# Fitting a nanobody to a helical face of a TPM domain protein

A helical surface that mixes charged and greasy side chains poses an awkward chemical problem. Covering nonpolar atoms is favorable, but covering a charge strips away its water, and a binder must repay that cost with a well-placed partner.

The target here is a TPM domain-containing protein from a Saprospiraceae bacterium, possibly one domain of a longer chain.

Target sequence: MYRFFSKAEEDIIIRAIRRVEKNSECEFRVHVDFADPHVSPIDAAIKAFNKLQMQYTRYRNGVLILILPERNEYAIIGDIGINSKVSSHYWNDVYDLMKAYYVDGRYVLGTVEAIEMIGLELVKYFPSERDHNELPDEISYTRK

Starting nanobody: EVQLVESGGGLVQAGGSLRLSCVASGIILGDGFAAWYRQPPGNERDWVATIAGRHTKYADSVKGRFTVSRDNAKNTLYLQMNSLEPEDTATYYCWDIENKIWGQGTLVTVSS

Predicted structure:
Amino acid sequence: MYRFFSKAEEDIIIRAIRRVEKNSECEFRVHVDFADPHVSPIDAAIKAFNKLQMQYTRYRNGVLILILPERNEYAIIGDIGINSKVSSHYWNDVYDLMKAYYVDGRYVLGTVEAIEMIGLELVKYFPSERDHNELPDEISYTRK
Amino acid sequence: EVQLVESGGGLVQAGGSLRLSCVASGIILGDGFAAWYRQPPGNERDWVATIAGRHTKYADSVKGRFTVSRDNAKNTLYLQMNSLEPEDTATYYCWDIENKIWGQGTLVTVSS
Repeated sequence: MYRFFSKAEEDIIIRAIRRVEKNSECEFRVHVDFADPHVSPIDAAIKAFNKLQMQYTRYRNGVLILILPERNEYAIIGDIGINSKVSSHYWNDVYDLMKAYYVDGRYVLGTVEAIEMIGLELVKYFPSERDHNELPDEISYTRK
Repeated sequence: EVQLVESGGGLVQAGGSLRLSCVASGIILGDGFAAWYRQPPGNERDWVATIAGRHTKYADSVKGRFTVSRDNAKNTLYLQMNSLEPEDTATYYCWDIENKIWGQGTLVTVSS
């Protein structure tokens, strides 16, 4: 079984994702694909996004970072909800941030930096609803 | 026993600068989400800036003039405010987003 990140490295990345998801209502994933999809990195990211069913979020604000280790390539995409809040060049800015780390082999740090950069937008525009007074009571409506 | 304490406010002339500090006790700010807000006299609290890790986001009204930063060794969040304008007059609060704790505020008054 291939592993691009060590267990310790995965824990660092997962902790960054959980911090974003704790403080915002979103779906955020990092996906590593060792299969060669034979398409551009962006098209591969769109395919992975749809296969992971990431469009099914309340605010259409899913974000996917795709890494293609055998091609030495990567891509970042966001759904229409977050795209309506950020500039047209925003994802290129995230790509360039990651590139500055990835060219030096600093994959964990570059991935975490991207998660945190995107997290500022997600926390601002889609804050977590779990903090409102009615959330625990509304969760308790699960009747059988 | 858990608190955030702001300091560094005061009276300053327009065009001047101030550096606000927010010292946390009973919690560790770390690399988590934290923010600055301000409440102008007679108005509601307005978002100023947010920091997560090394990344920052600013309200349009303060971009290029204000810089948020932190020193994890001192468990302190900072707001450097440059080119201050009378419209920046407010009580400034730090906000620990992750633990949902407000500071007590520090008053900044910008005079002409």

Numbering is sequential along each chain and follows no antibody scheme. All structures and binding changes here come from computation, and none has been measured. Each mutant is built on and compared with the best design so far, called the reference. The first reference is the starting nanobody, which has no reliably modelled placement on the target.

## 1. Lysine 100 to tyrosine

Changing lysine 100 to tyrosine, in the nanobody's CDR3 loop, is expected to give a weaker binder. A flexible positive side chain becomes an aromatic ring, but neither version docks convincingly, so no contact explains the result. Lys100 stays.

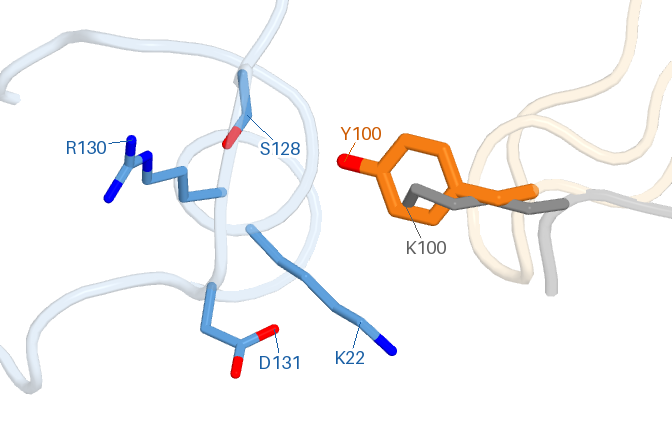
Lysine 100 to tyrosine with target Lys22, Ser128, Arg130 and Asp131; close-ups show the old side chain in gray, the new one in orange and target residues in blue. Dashes in these pictures mark polar contacts in a single prediction; the text goes by what most predictions agree on, which may be fewer bonds.

## 2. Glycine 32 to alanine

With glycine 32 to alanine in CDR1, the mutant is expected to be a weaker binder. The added methyl group restricts backbone freedom, although whether that matters is unclear while both placements are uncertain. Gly32 is retained.

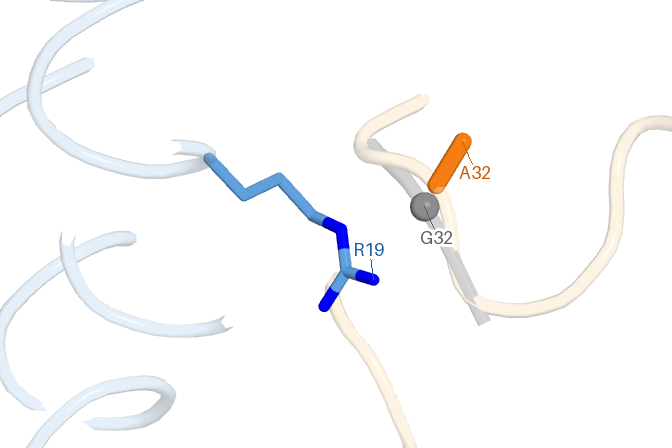
Glycine 32 to alanine, with target Arg19.

## 3. Histidine 55 to aspartate

Histidine 55 to aspartate, in CDR2, lowers the predicted binding strength. A ring that can pack and hydrogen bond gives way to a small negative group. There is no trustworthy complex to show which property counts, and His55 is kept.

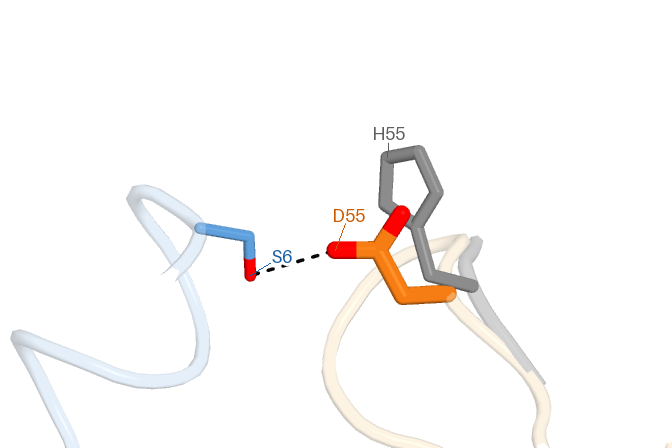
Histidine 55 to aspartate near target Ser6, with the old binder superposed on the new pose.

## 4. Glutamate 98 to arginine

The CDR3 substitution glutamate 98 to arginine is expected to make a weaker binder. It reverses a charge without settling the nanobody into a dependable position, so I cannot point to a particular repulsion. The reference is unchanged.

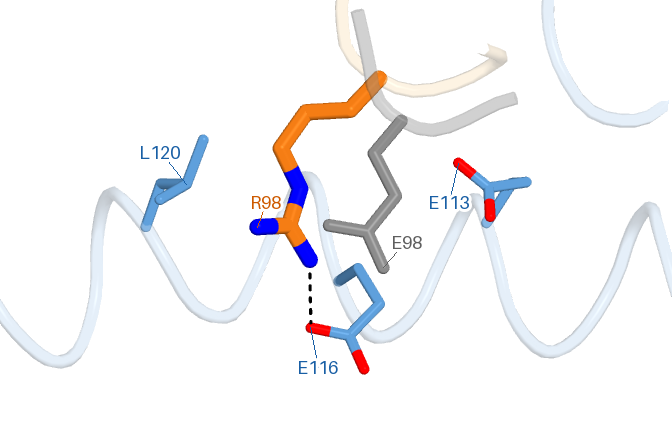
Glutamate 98 to arginine with target Glu113, Glu116 and Leu120, the old binder overlaid on the new pose.

## 5. Glutamate 98 and lysine 100 to glutamine

This mutant combines glutamate 98 to glutamine with lysine 100 to glutamine, and a weaker binder is expected. Two opposite CDR3 charges become neutral amides. The docking remains uncertain, neither substitution can be blamed separately, and both are dropped.

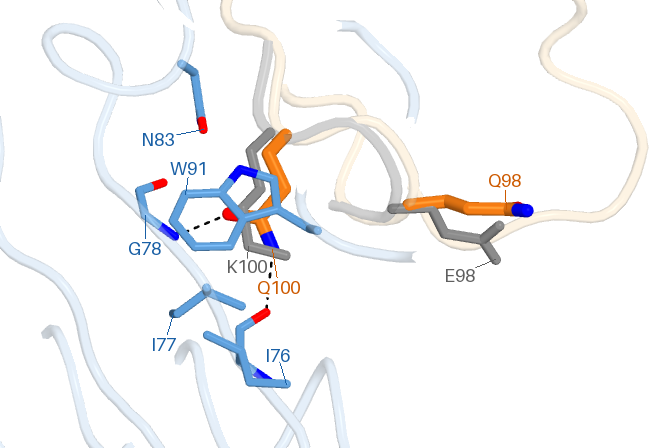
Glutamate 98 and lysine 100 to glutamine with target Ile76, Ile77, Gly78, Asn83 and Trp91, the old binder superposed on the new pose.

## 6. Phenylalanine 33 to proline

Phenylalanine 33 to proline, in CDR1, is expected to weaken binding. Proline removes a broad aromatic surface and constrains the backbone. Either could matter, but the unreliable poses cannot distinguish them. Phe33 remains.

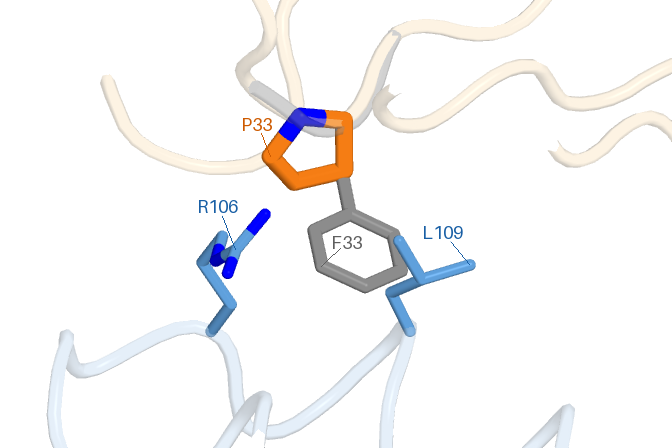
Phenylalanine 33 to proline with target Arg106 and Leu109, the old binder overlaid on the new pose.

## 7. Phenylalanine 33 to leucine

Taking phenylalanine 33 to leucine is also expected to produce a weaker binder. Leucine is hydrophobic and lacks proline's constraint, so the two results together suggest that the ring's size or shape is useful. That is tentative, since there is still no credible pose. The starting nanobody continues as the reference.

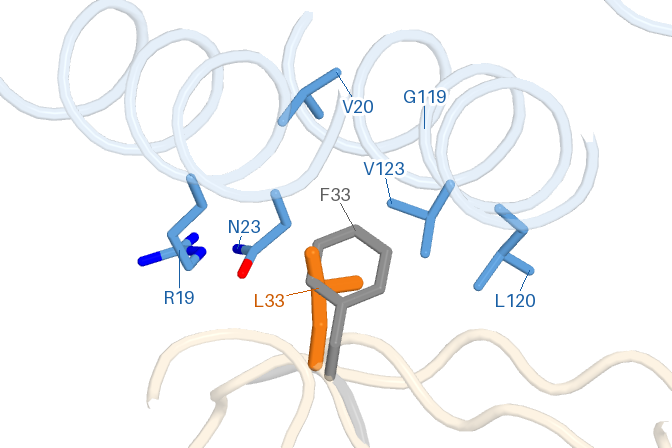
Phenylalanine 33 to leucine, with target Arg19, Val20, Asn23, Gly119, Leu120 and Val123.

## 8. Glycine 53 to tryptophan

The mutant carrying glycine 53 to tryptophan in CDR2 is expected to be a stronger binder. The nanobody now has a well-defined placement, with Trp53 lying against target Glu116 and hydrogen bonding to it. An indole offers both a flat surface and an NH donor, which plausibly suits glutamate's short carbon chain and carboxylate tip. Glycine has no side chain to do either job. This mutant becomes the reference.

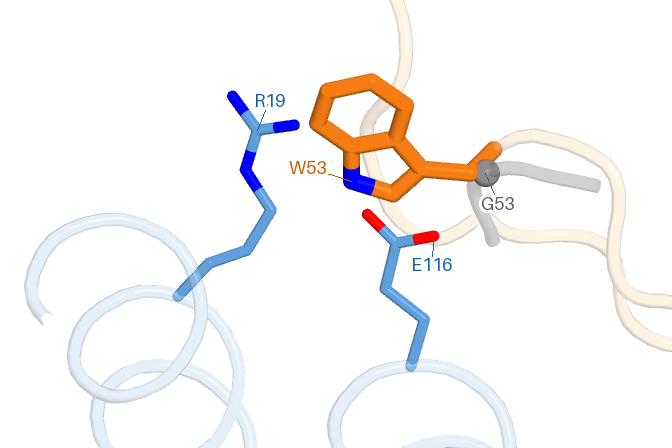
Glycine 53 to tryptophan, with target Arg19 and Glu116.

## 9. Arginine 54 to glycine

Arginine 54 to glycine, next door in CDR2, is expected to give a much weaker binder. In the reference, Arg54 forms a salt bridge with target Glu113; with Gly54, the whole placement becomes uncertain again. My inference is that the loop needs a partner for that carboxylate, though glycine's extra flexibility may also hurt. Arg54 stays.

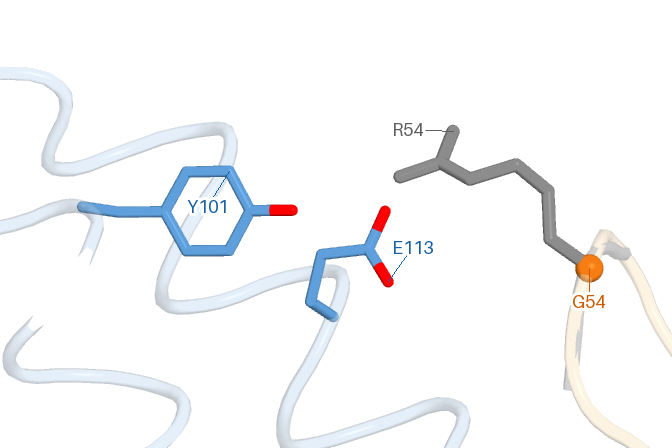
Arginine 54 to glycine, with target Tyr101 and Glu113.

## 10. Alanine 52 to leucine

A weaker binder is expected from alanine 52 to leucine in CDR2. Ala52 only grazes target Leu120, and the larger side chain leaves the complex without a reliable pose. The loop as it stands, with Trp53 alongside, may not accommodate the bulk, but the contacts do not establish that. The substitution is not kept.

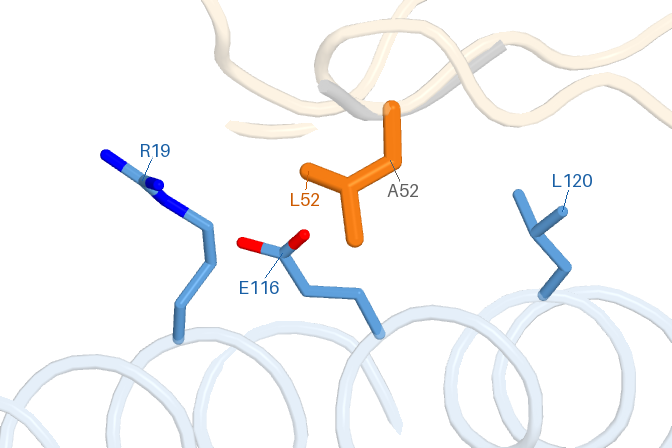
Alanine 52 to leucine, with target Arg19, Glu116 and Leu120.

## 11. Tryptophan 53 to arginine, arginine 54 to serine, glutamate 98 to aspartate

Tryptophan 53 to arginine and arginine 54 to serine in CDR2, together with glutamate 98 to aspartate in CDR3, are expected to yield a stronger binder.

The positive charge effectively moves one place along CDR2. Arg53 packs against target Glu116, as tryptophan does, and forms salt bridges with both Glu113 and Glu116. These acids lie about one helical turn apart, within reach of a single guanidinium group. Ser54 replaces the old salt bridge to Glu113 with a hydrogen bond.

In CDR3, Asp98 keeps the salt bridge to target Arg19 but loses glutamate's packing against it. It adds a hydrogen bond to Asn23 and a backbone hydrogen bond with Lys22. Elsewhere, binder His55 now meets target Leu97 and binder Lys57 meets Leu120, while binder Phe33 loses contact with Asn23.

Pairing one arginine with two acids is an appealing explanation, but this mutant cannot apportion the credit. All three substitutions enter the reference.

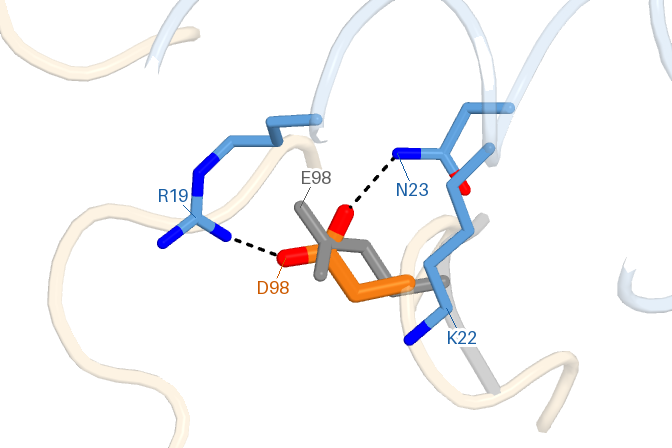
Glutamate 98 to aspartate, with target Arg19, Lys22 and Asn23.

## 12. Glycine 32 to tyrosine, arginine 53 to asparagine, histidine 55 to tyrosine

Combining glycine 32 to tyrosine in CDR1 with arginine 53 to asparagine and histidine 55 to tyrosine in CDR2 is expected to make a far weaker binder. No dependable pose survives.

In the reference, Gly32 just brushes target Arg19, and Arg53 pairs with Glu113 and Glu116. His55 rests against Leu97, Glu116, Met117 and Leu120 while hydrogen bonding to both the side chain and backbone of Glu113. Asparagine lacks arginine's charge and reach, tyrosine cannot copy histidine's bonding geometry, and a ring at position 32 may crowd the interface. Any of these could contribute, and all three are discarded.

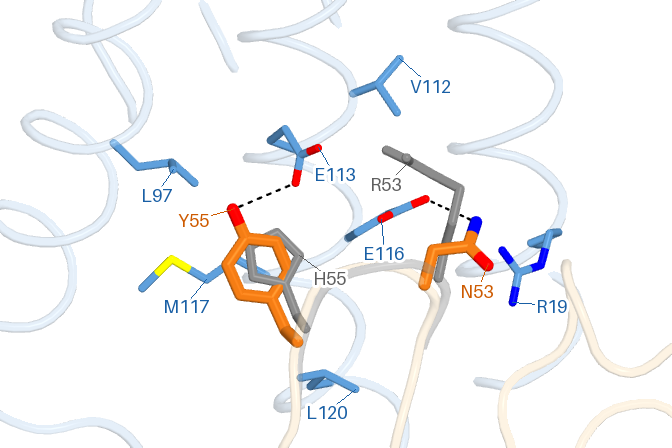
Histidine 55 to tyrosine and arginine 53 to asparagine, with target Arg19, Leu97, Val112, Glu113, Glu116, Met117 and Leu120.

## 13. Aspartate 98 to glutamate

With aspartate 98 to glutamate in CDR3, the mutant is expected to bind about as well as the reference. Both acids form a salt bridge with target Arg19 and hydrogen bond to Asn23. The longer glutamate adds packing against those residues but gives up the backbone hydrogen bond with Lys22, apparently an even trade. This suggests that the gain in mutant 11 comes mainly from CDR2. Asp98 stays.

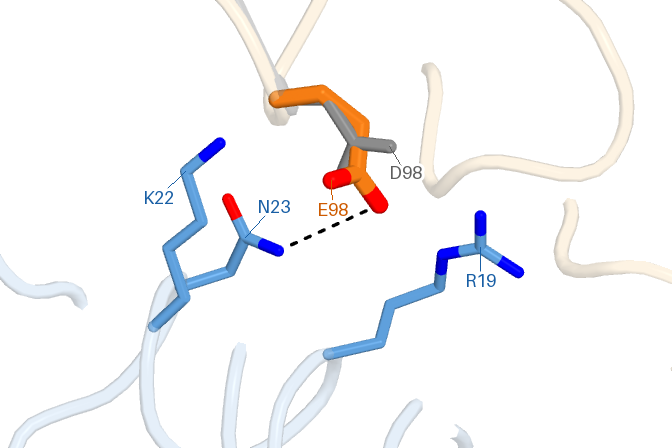
Aspartate 98 to glutamate, with target Arg19, Lys22 and Asn23.

## 14. Alanine 34 to valine, alanine 52 to leucine

Pairing alanine 34 to valine in CDR1 with alanine 52 to leucine in CDR2 is expected to give a stronger binder. Position 34 has no persistent target contact in either form, so any effect there is probably indirect. At position 52, alanine's packing against target Leu120 gives way to leucine's against Glu116. Binder His55 gains packing with Glu113 and leaves Leu97, and binder Ser54 loses its hydrogen bond to Glu113.

Leu52 is unfavorable in mutant 10, but here it has Val34 as a companion and different residues at 53, 54 and 98. Its value may depend on those surroundings, or Val34 may supply the gain. Both substitutions are carried forward.

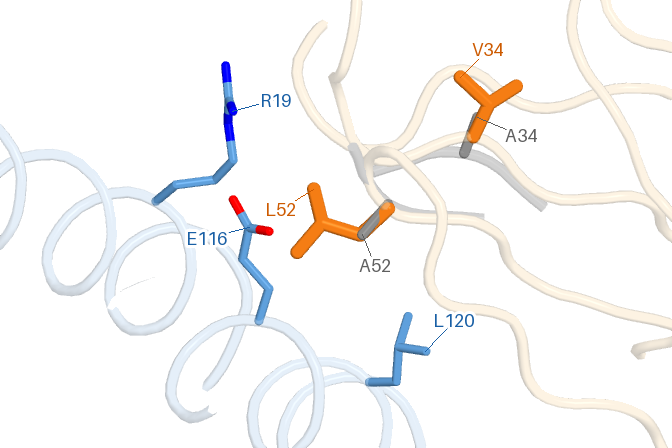
Alanine 52 to leucine and alanine 34 to valine, with target Arg19, Glu116 and Leu120.

## 15. Aspartate 98 to glutamate

Aspartate 98 to glutamate, now alongside Val34 and Leu52, is expected to make a stronger binder. Glu98 keeps the salt bridge with target Arg19 and adds packing against it, while aspartate's hydrogen bonds with Lys22 and Asn23 disappear. Binder Phe33 regains contact with Asn23, and binder Lys100 loses a hydrogen bond to that residue.

The same substitution is neutral in mutant 13, so perhaps Val34 and Leu52 shift the fit enough to suit a longer acid. A predicted gain despite lost hydrogen bonds shows why tallying them can mislead. This mutant becomes the reference.

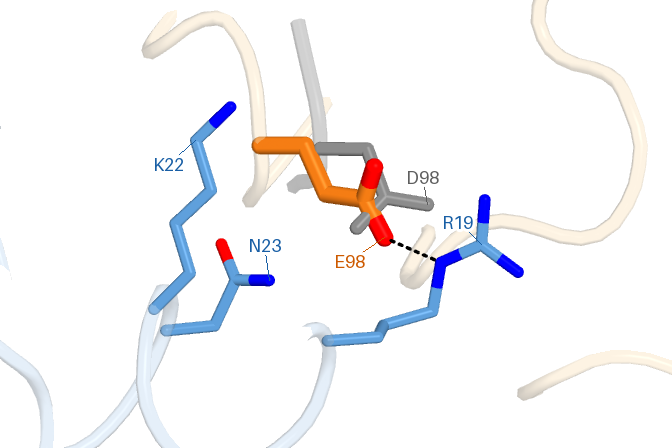
Aspartate 98 to glutamate in the Val34 and Leu52 background, with target Arg19, Lys22 and Asn23.

## What this target wants from a binder

Mutant 15 is the best design overall. It is expected to be a far stronger binder than the start, and its interface is modelled with confidence. It differs from the start at Val34, Leu52, Arg53 and Ser54, with position 98 back at glutamate.

Final nanobody: EVQLVESGGGLVQAGGSLRLSCVASGIILGDGFVAWYRQPPGNERDWVATILRSHTKYADSVKGRFTVSRDNAKNTLYLQMNSLEPEDTATYYCWDIENKIWGQGTLVTVSS

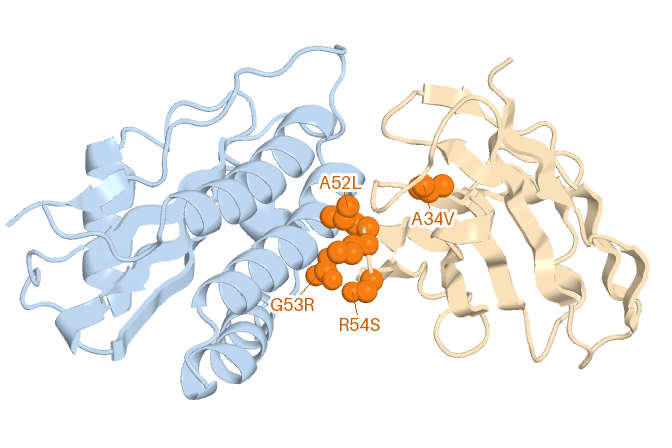
The final complex, with the target in pale blue, the binder in pale orange and side chains that differ from the start as orange spheres.

The predictions favor complementary charges around a hydrophobic center. Binder Arg53 supplies a long positive side chain for target Glu113 and Glu116, while His55 hydrogen bonds to Glu113 and packs against both acids, Met117 and Leu120. Target Arg19 takes an acid at binder position 98, preferably glutamate in the final setting. Binder Lys57, never varied, pairs with Glu121 and lies along Leu120 and Lys124.

For the center, the predictions favor an aromatic ring at binder position 33, where phenylalanine covers target Arg19, Val20, Asn23, Gly119, Leu120 and Val123. Around it, binder Leu52 packs against Arg19 and Glu116, Thr50 against Leu120, Ile97 against Asn23 and Val123, and framework Trp47 against Lys124. Leu52 is supported only in combination with Val34 and the revised CDR2.

The predictions argue against glycine at 54 when Arg54 is the partner for Glu113, and against changing Gly32, Arg53 and His55 together as in mutant 12. More tentatively, because those poses are uncertain, they disfavor replacing Phe33, enlarging Gly32, putting an acid at 55, losing the negative charge at 98 or replacing Lys100.